Substitutions in an antibody Fv against a bacterial AsnC/Lrp domain protein

The target is a bacterial transcription regulator AsnC/Lrp ligand binding domain-containing protein.

Target sequence: MATLPDKKQDFQWGVWVWIKWKPGAPEGAWNHWKSLSEVKQAWSTSGQWDCALWVDVQDPEAVEQFVWKEIRSNSWVEKTDTNWAKKWW

Starting Fv, numbered sequentially along each chain: VH: QVQLQQSGTELMRPGASVKISCKAFGYTFTKYGINWMKQRPGQGLDWIGYINVSRDYETNNRKFKGKATLTVDRSSSTAYMELSSLTSEDSAVYYCARMYYKEFAFDYWGQGTLVTVSA VL: DIVLTQSPTYLAVSLGQRATISCRASESLLNDGKIYMHWYQQKPGQPPKLLIYRVSKLNSGIPARFSGSGSRTDFTLTINPVETDDVATYYCQQMTYMPITFGSGTKLEIK

Predicted complex (target, then binder):
């Protein structure tokens, strides 16, 4: 018996949405995002961005709609950046 | 045909509350956002807030924090804005507008609702 | 908050001439590769009507004599040629950043 090792599948791209808060953003400013099924991970980050969300939306047009509708519409969000990314392992 | 029909003129006294309706026709209500604007006579437009109709989630301009509350009734395809603790500064025409999520512009507007607050 | 400064406040133009309306943003409206800046027309007693979206794209049903241009902080609405139906107040609007803001308006009249 030999089963070949599962081939690494390069089939899932995802989206990082990087967020910078306005000065004075309250601790719960991100609460709405917890209710969004598209948001699979949320991270505090250091550097020029304050946090990052891993978002499971595959269509580029749907990503733009999601980012404005759910992220940029938050009054405490100063700016965002959207990066497509593929997990290596 | 796409149309937003707002409720009629309101004559109010200071301290009262008023609830303005905006009924949507001719499109799928939950696929678009609703925004509200204030315009005093002879003046420009102030954005009051946005409501994500499908999520029933509102974002208000801080200028209107505590003044305006936005809600929707998805079963009747109607958006509402409630203005509380009315003063003469609240006398204006109020508009609802549909926001198309692809272009993020206000492509259809209601006819406007005049609110007059007098002592 | 982003301030949109329109000039001129009042504009009087002869029929058939070119009208140019300026909108200047207090900071760049470019974020994440997108500029959400729009132009609206409002005639007396009517709600605003969308003319141009995303800087330069003509809304359905709007005559081709309306056009928009600009980038980052400086934007222009052009009406060429001006017709009597164009008597109105014109507003720019941005929603790249919250809160959504409008320009103070430019009132166009026919000489």

All structures and binding outcomes here come from computational prediction, and none has been measured.

The first variant is VH S54E + VL N31D. VH S54 has no consistent target contact, while VL N31 hydrogen bonds to target R72 and the T80 backbone and rests against K79. Predicted binding is stronger, and this becomes the baseline. VH E54 forms a salt bridge with target K69, despite lying near E70, and VL D31 forms one with target R72 while keeping the backbone bond. Pairing acids with these basic residues probably helps, though neither substitution is tested alone.

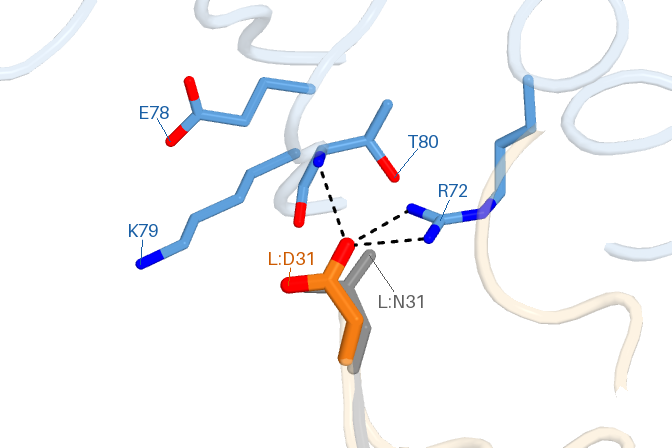
VL N31D near target R72, K79 and T80, with the old side chain gray, the new one orange and target residues blue. Only one of the repeated predictions is pictured each time, with dashes for its possible hydrogen bonds; a bond that most other predictions lack is treated as absent in the text.

Next comes VL D31Y + VL Y97K. The aspartate pairs with target R72, and VL Y97 only grazes target R72 and E78. Predicted binding is much weaker, so the baseline stands. VL K97 gains a salt bridge to target E78, but VL Y31 gives up the charge pair for a hydrogen bond, and VL D32 loses target T80. A bulky ring may fit this loop poorly.

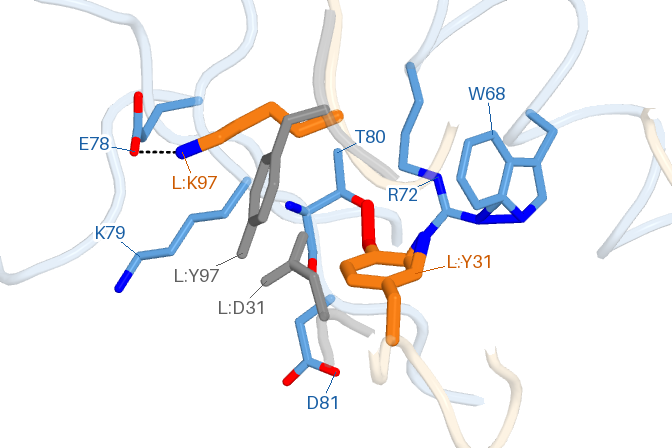
VL D31Y + VL Y97K beside target R72, E78 and T80.

In VH Y50Q + VH R55W + VH Y101E, the outgoing tyrosines lie against target W68 and S73, and Q65 and K69, respectively. The arginine bridges target E38 and E70 and touches H32 and L36. The variant is dropped, with far weaker predicted binding. It cannot be placed reliably on the target, so its contacts offer no explanation, although losing both rings and the charge is a plausible cause.

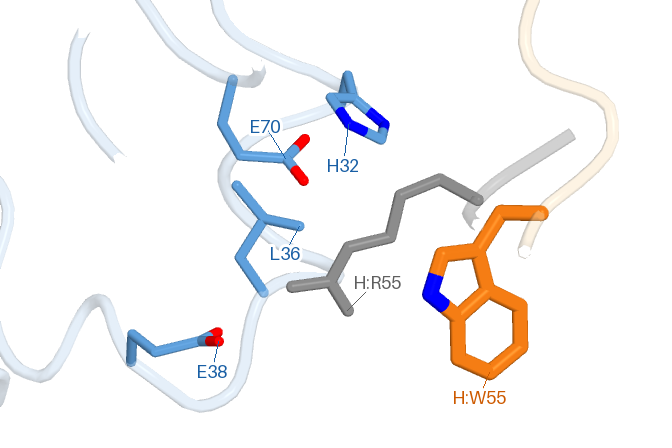
VH R55W, overlaid on the earlier design's pose, with target H32, L36, E38 and E70.

VH D56A + VH K102S replaces an aspartate with no regular target partner and a lysine salt-bridged to target E61. Binding is predicted to weaken, and neither is kept. VH A56 stays out of contact, while VH S102 hydrogen bonds to target E61. The lost charge pair may matter, but so may an indirect effect of the alanine on its loop.

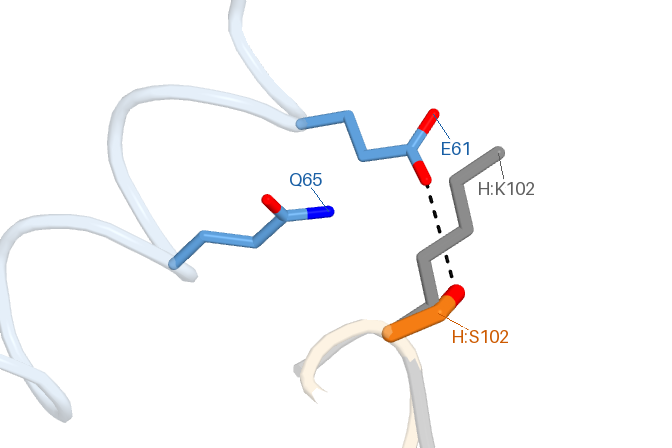
VH K102S with target E61 and Q65.

VL M95L + VL Y97F alters CDR-L3, where the methionine contacts target W68 through packing and a backbone hydrogen bond, and the tyrosine brushes target R72 and E78. Stronger predicted binding makes this the new baseline. The contacts are essentially unchanged and do not explain the gain.

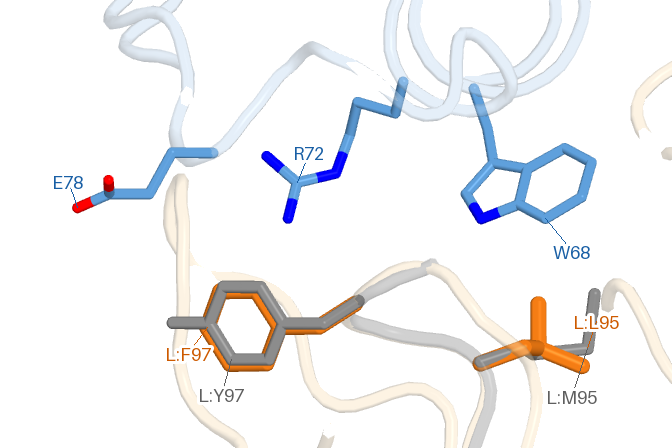
VL M95L + VL Y97F near target W68, R72 and E78.

VH K102S + VL K34H removes the lysine paired with target E61 and another that leans on target E64. Predicted binding is about the same, and the baseline is retained. VH S102 merely skims target Q65, while VL H34 adds a hydrogen bond to target E64. That bond might offset the lost salt bridge, or both changes might matter little.

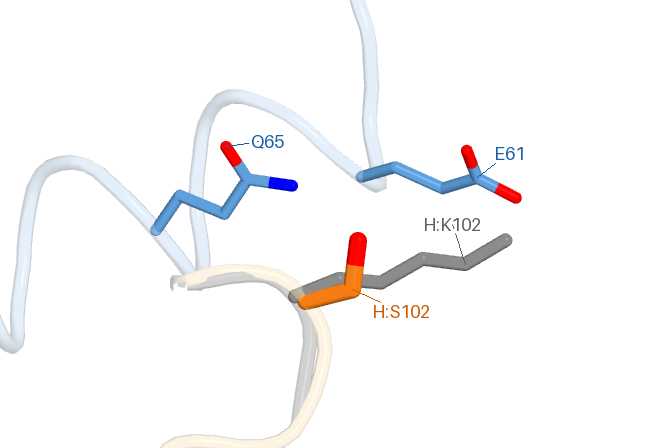
VH K102S alongside target E61 and Q65.

VH R55F + VL D32Y + VL R54D changes three charged residues. VH R55 pairs with target E38 and E70, VL D32 hydrogen bonds to target T80 and T82, and VL R54 pairs with target E64. The prediction is for much weaker binding, and nothing carries forward. No dependable binding orientation emerges. The rings presumably disrupt polar contacts, and VL D54 could repel target E64.

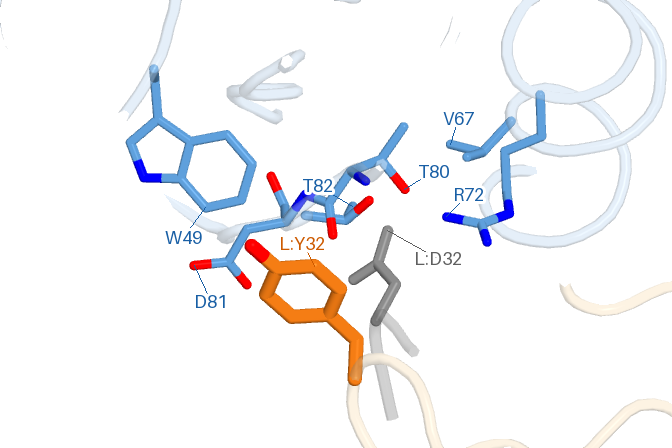
VL D32Y, superimposed on the earlier design's pose, with target T80, D81 and T82.

In VH V53T + VH F104I + VL L95A, the valine has no stable target contact, the phenylalanine covers target Q65 and W68, and the leucine also meets W68. Predicted binding hardly changes, so the baseline stays. VH T53 remains out of contact, VH I104 touches only target W68, and VL A95 keeps just its backbone bond. Smaller side chains appear tolerable at the latter two sites.

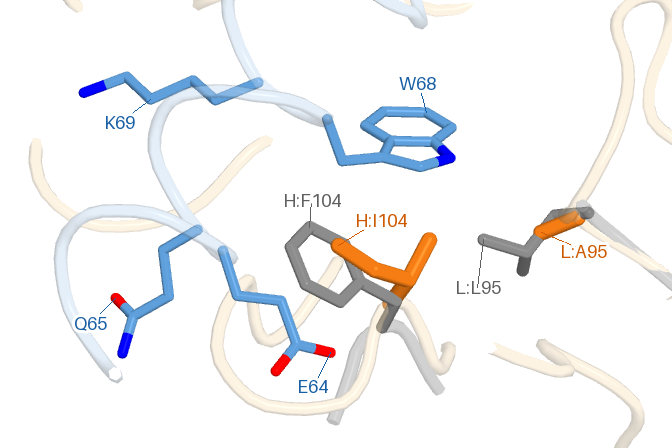
VH F104I + VL L95A around target Q65 and W68.

VL Y36R + VL I100F replaces two more neighbors of target W68, of which the tyrosine also hydrogen bonds to target E64. Predicted binding weakens sharply, and the pair is discarded. VL R36 makes a salt bridge with target E64 and still touches W68, but VL F100, VH Y50 and VH M99 all lose that tryptophan. The new charge pair seemingly cannot make up for disturbed packing.

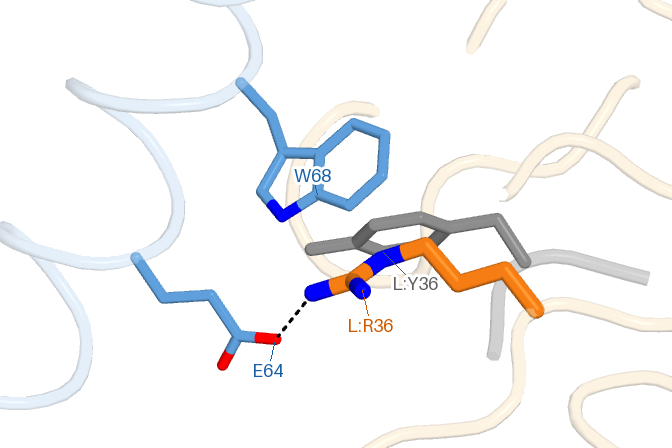
VL Y36R with target E64 and W68.

VH Y50W + VH R55N enlarges the ring against target W68 and S73 and removes the arginine bridging target E38 and E70. Predicted binding is roughly level, leaving the baseline in place. VH W50 lies against target K69 and S73, and VH N55 hydrogen bonds to target E70. The arginine therefore looks replaceable in this combination, perhaps because new packing compensates.

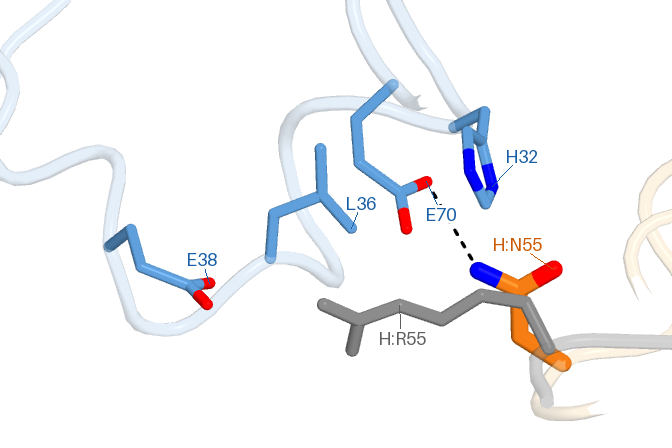
VH R55N near target H32, L36, E38 and E70.

VL D31N + VL L95M restores two starting residues, replacing the aspartate paired with target R72 and the leucine on target W68. Weaker predicted binding rules it out. VL M95 makes the same contacts as leucine, but VL N31 trades the salt bridge for a hydrogen bond, and VL D32 loses its bond to target T80. This suggests that the charge at VL 31 matters, without isolating it.

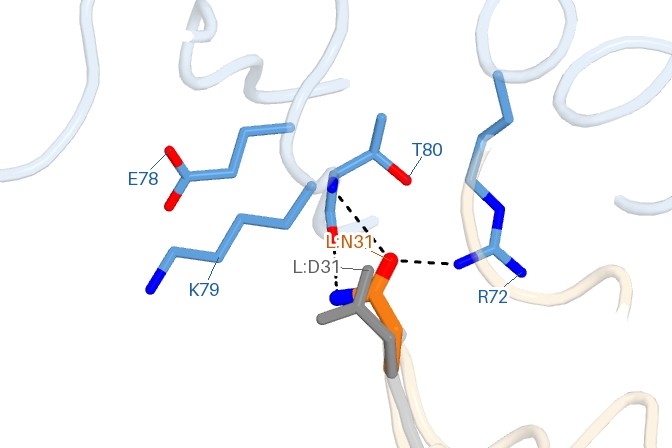
VL D31N beside target R72, K79 and T80.

VH E54D + VL D31N + VL L95A alters the acids paired with target K69 and R72, plus the leucine on target W68. Predicted binding is weaker, and the baseline holds. VH D54 has no steady partner, VL N31 lacks the salt bridge, and VL A95 retains only its backbone bond. Lost charge pairing is the likely cost, with aspartate apparently too short to reach target K69.

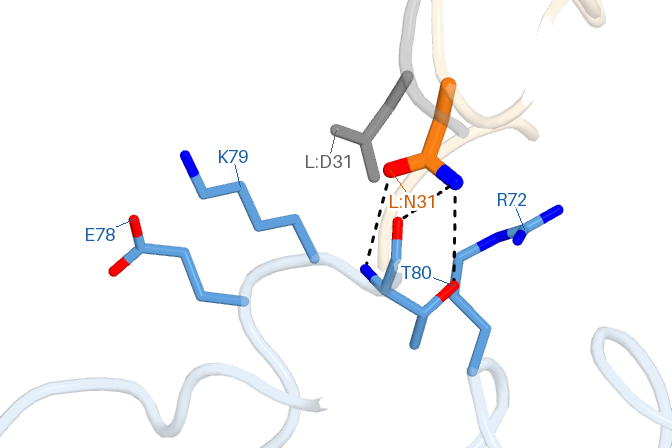
VL D31N with target R72, E78, K79 and T80.

In VH E58P + VH F104I + VL K34H, the glutamate has no lasting target contact, the phenylalanine sits on target Q65 and W68, and the lysine rests on target E64. Predicted binding is stronger, and all three join the baseline. VL H34 hydrogen bonds to target E64, and VH I104 keeps target W68, which VH Y101 now also reaches. VH N52 and VH E54 gain packing against target K69. VH P58 makes no contact but might shape CDR-H2 favorably. The other two substitutions each appeared in a neutral combination, so the credit cannot be assigned.

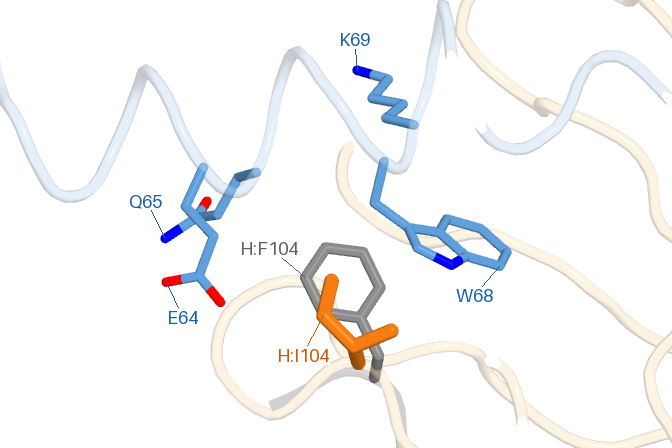
VH F104I among target E64, Q65, W68 and K69.

VH M99W + VH Y101E + VH K102Y reworks CDR-H3. The methionine touches target W68, the tyrosine spans target Q65, W68 and K69, and the lysine pairs with target E61. Binding is predicted to be far weaker, so none is adopted. VH W99 meets target W68 and K69, but VH E101 holds only target Q65, and VH Y102 scarcely reaches the target. VH Y50 and VH N52 also lose contacts, suggesting that the disturbance spreads into CDR-H2.

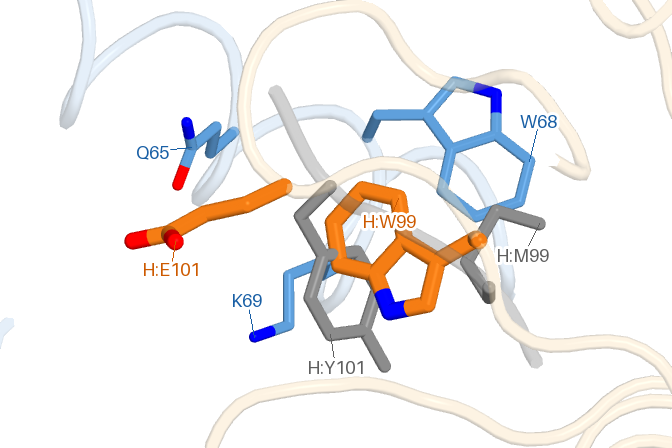
VH M99W + VH Y101E near target Q65, W68 and K69.

VH Y57L + VH Y101K replaces a tyrosine on target H32 and the one spanning target Q65, W68 and K69. Predicted binding is much weaker, and the baseline is unchanged. VH L57 still touches target H32, whereas VH K101 keeps only target Q65. Every variant with a charge at VH 101 fares badly, which points to a need for the ring, although other substitutions always accompany it.

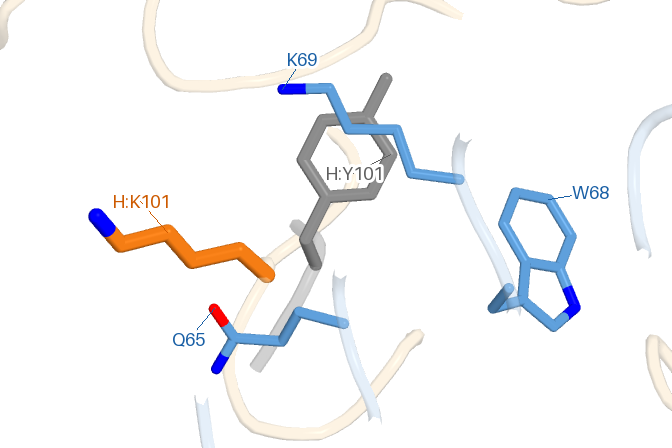
VH Y101K with target Q65, W68 and K69.

The best design carries VH S54E + VH E58P + VH F104I + VL N31D + VL K34H + VL M95L + VL Y97F. Its predicted binding is much stronger than that of the starting Fv, and its interface is modelled with confidence.

Final sequence: VH: QVQLQQSGTELMRPGASVKISCKAFGYTFTKYGINWMKQRPGQGLDWIGYINVERDYPTNNRKFKGKATLTVDRSSSTAYMELSSLTSEDSAVYYCARMYYKEIAFDYWGQGTLVTVSA VL: DIVLTQSPTYLAVSLGQRATISCRASESLLDDGHIYMHWYQQKPGQPPKLLIYRVSKLNSGIPARFSGSGSRTDFTLTINPVETDDVATYYCQQLTFMPITFGSGTKLEIK

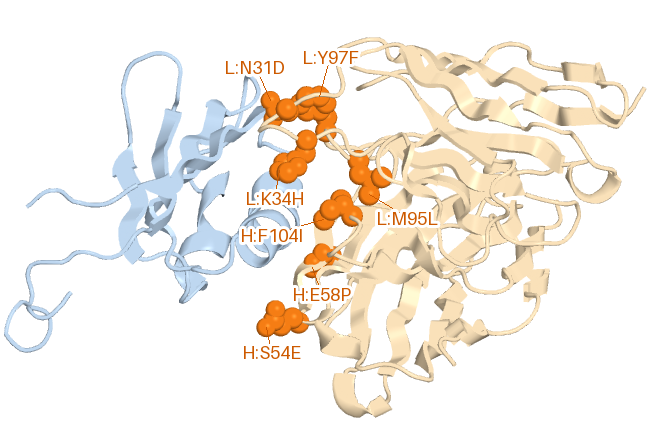
The final complex, with the target pale blue, the binder pale orange and side chains that differ from the start as orange spheres.

The predictions favor a snug hydrophobic surround for W68 on the target's helix, supplied by VH Y50, M99, Y101 and I104 and by VL Y36, L95, M98 and I100. Some size variation is tolerated at VH 50, VH 104 and VL 95. Variants that put a charge at VH 101 or VL 36, or a large ring at VH 99 or VL 100, are disfavored, though all were tested in combinations.

Around that core, the predictions favor complementary polar groups: aspartate at VL 31 for target R72, glutamate at VH 54 for target K69, and VL H34, Y36 and R54 around target E64. The best design also keeps VL D32 bonded to the target strand at T80 and T82. The salt bridges of VH R55 and VH K102 look more negotiable, since a small polar residue at either site can leave predicted binding level. Avoid bulky aromatics at VL 31, VL 32 and VH 55, and be wary of a new salt bridge that comes at the expense of packing around target W68.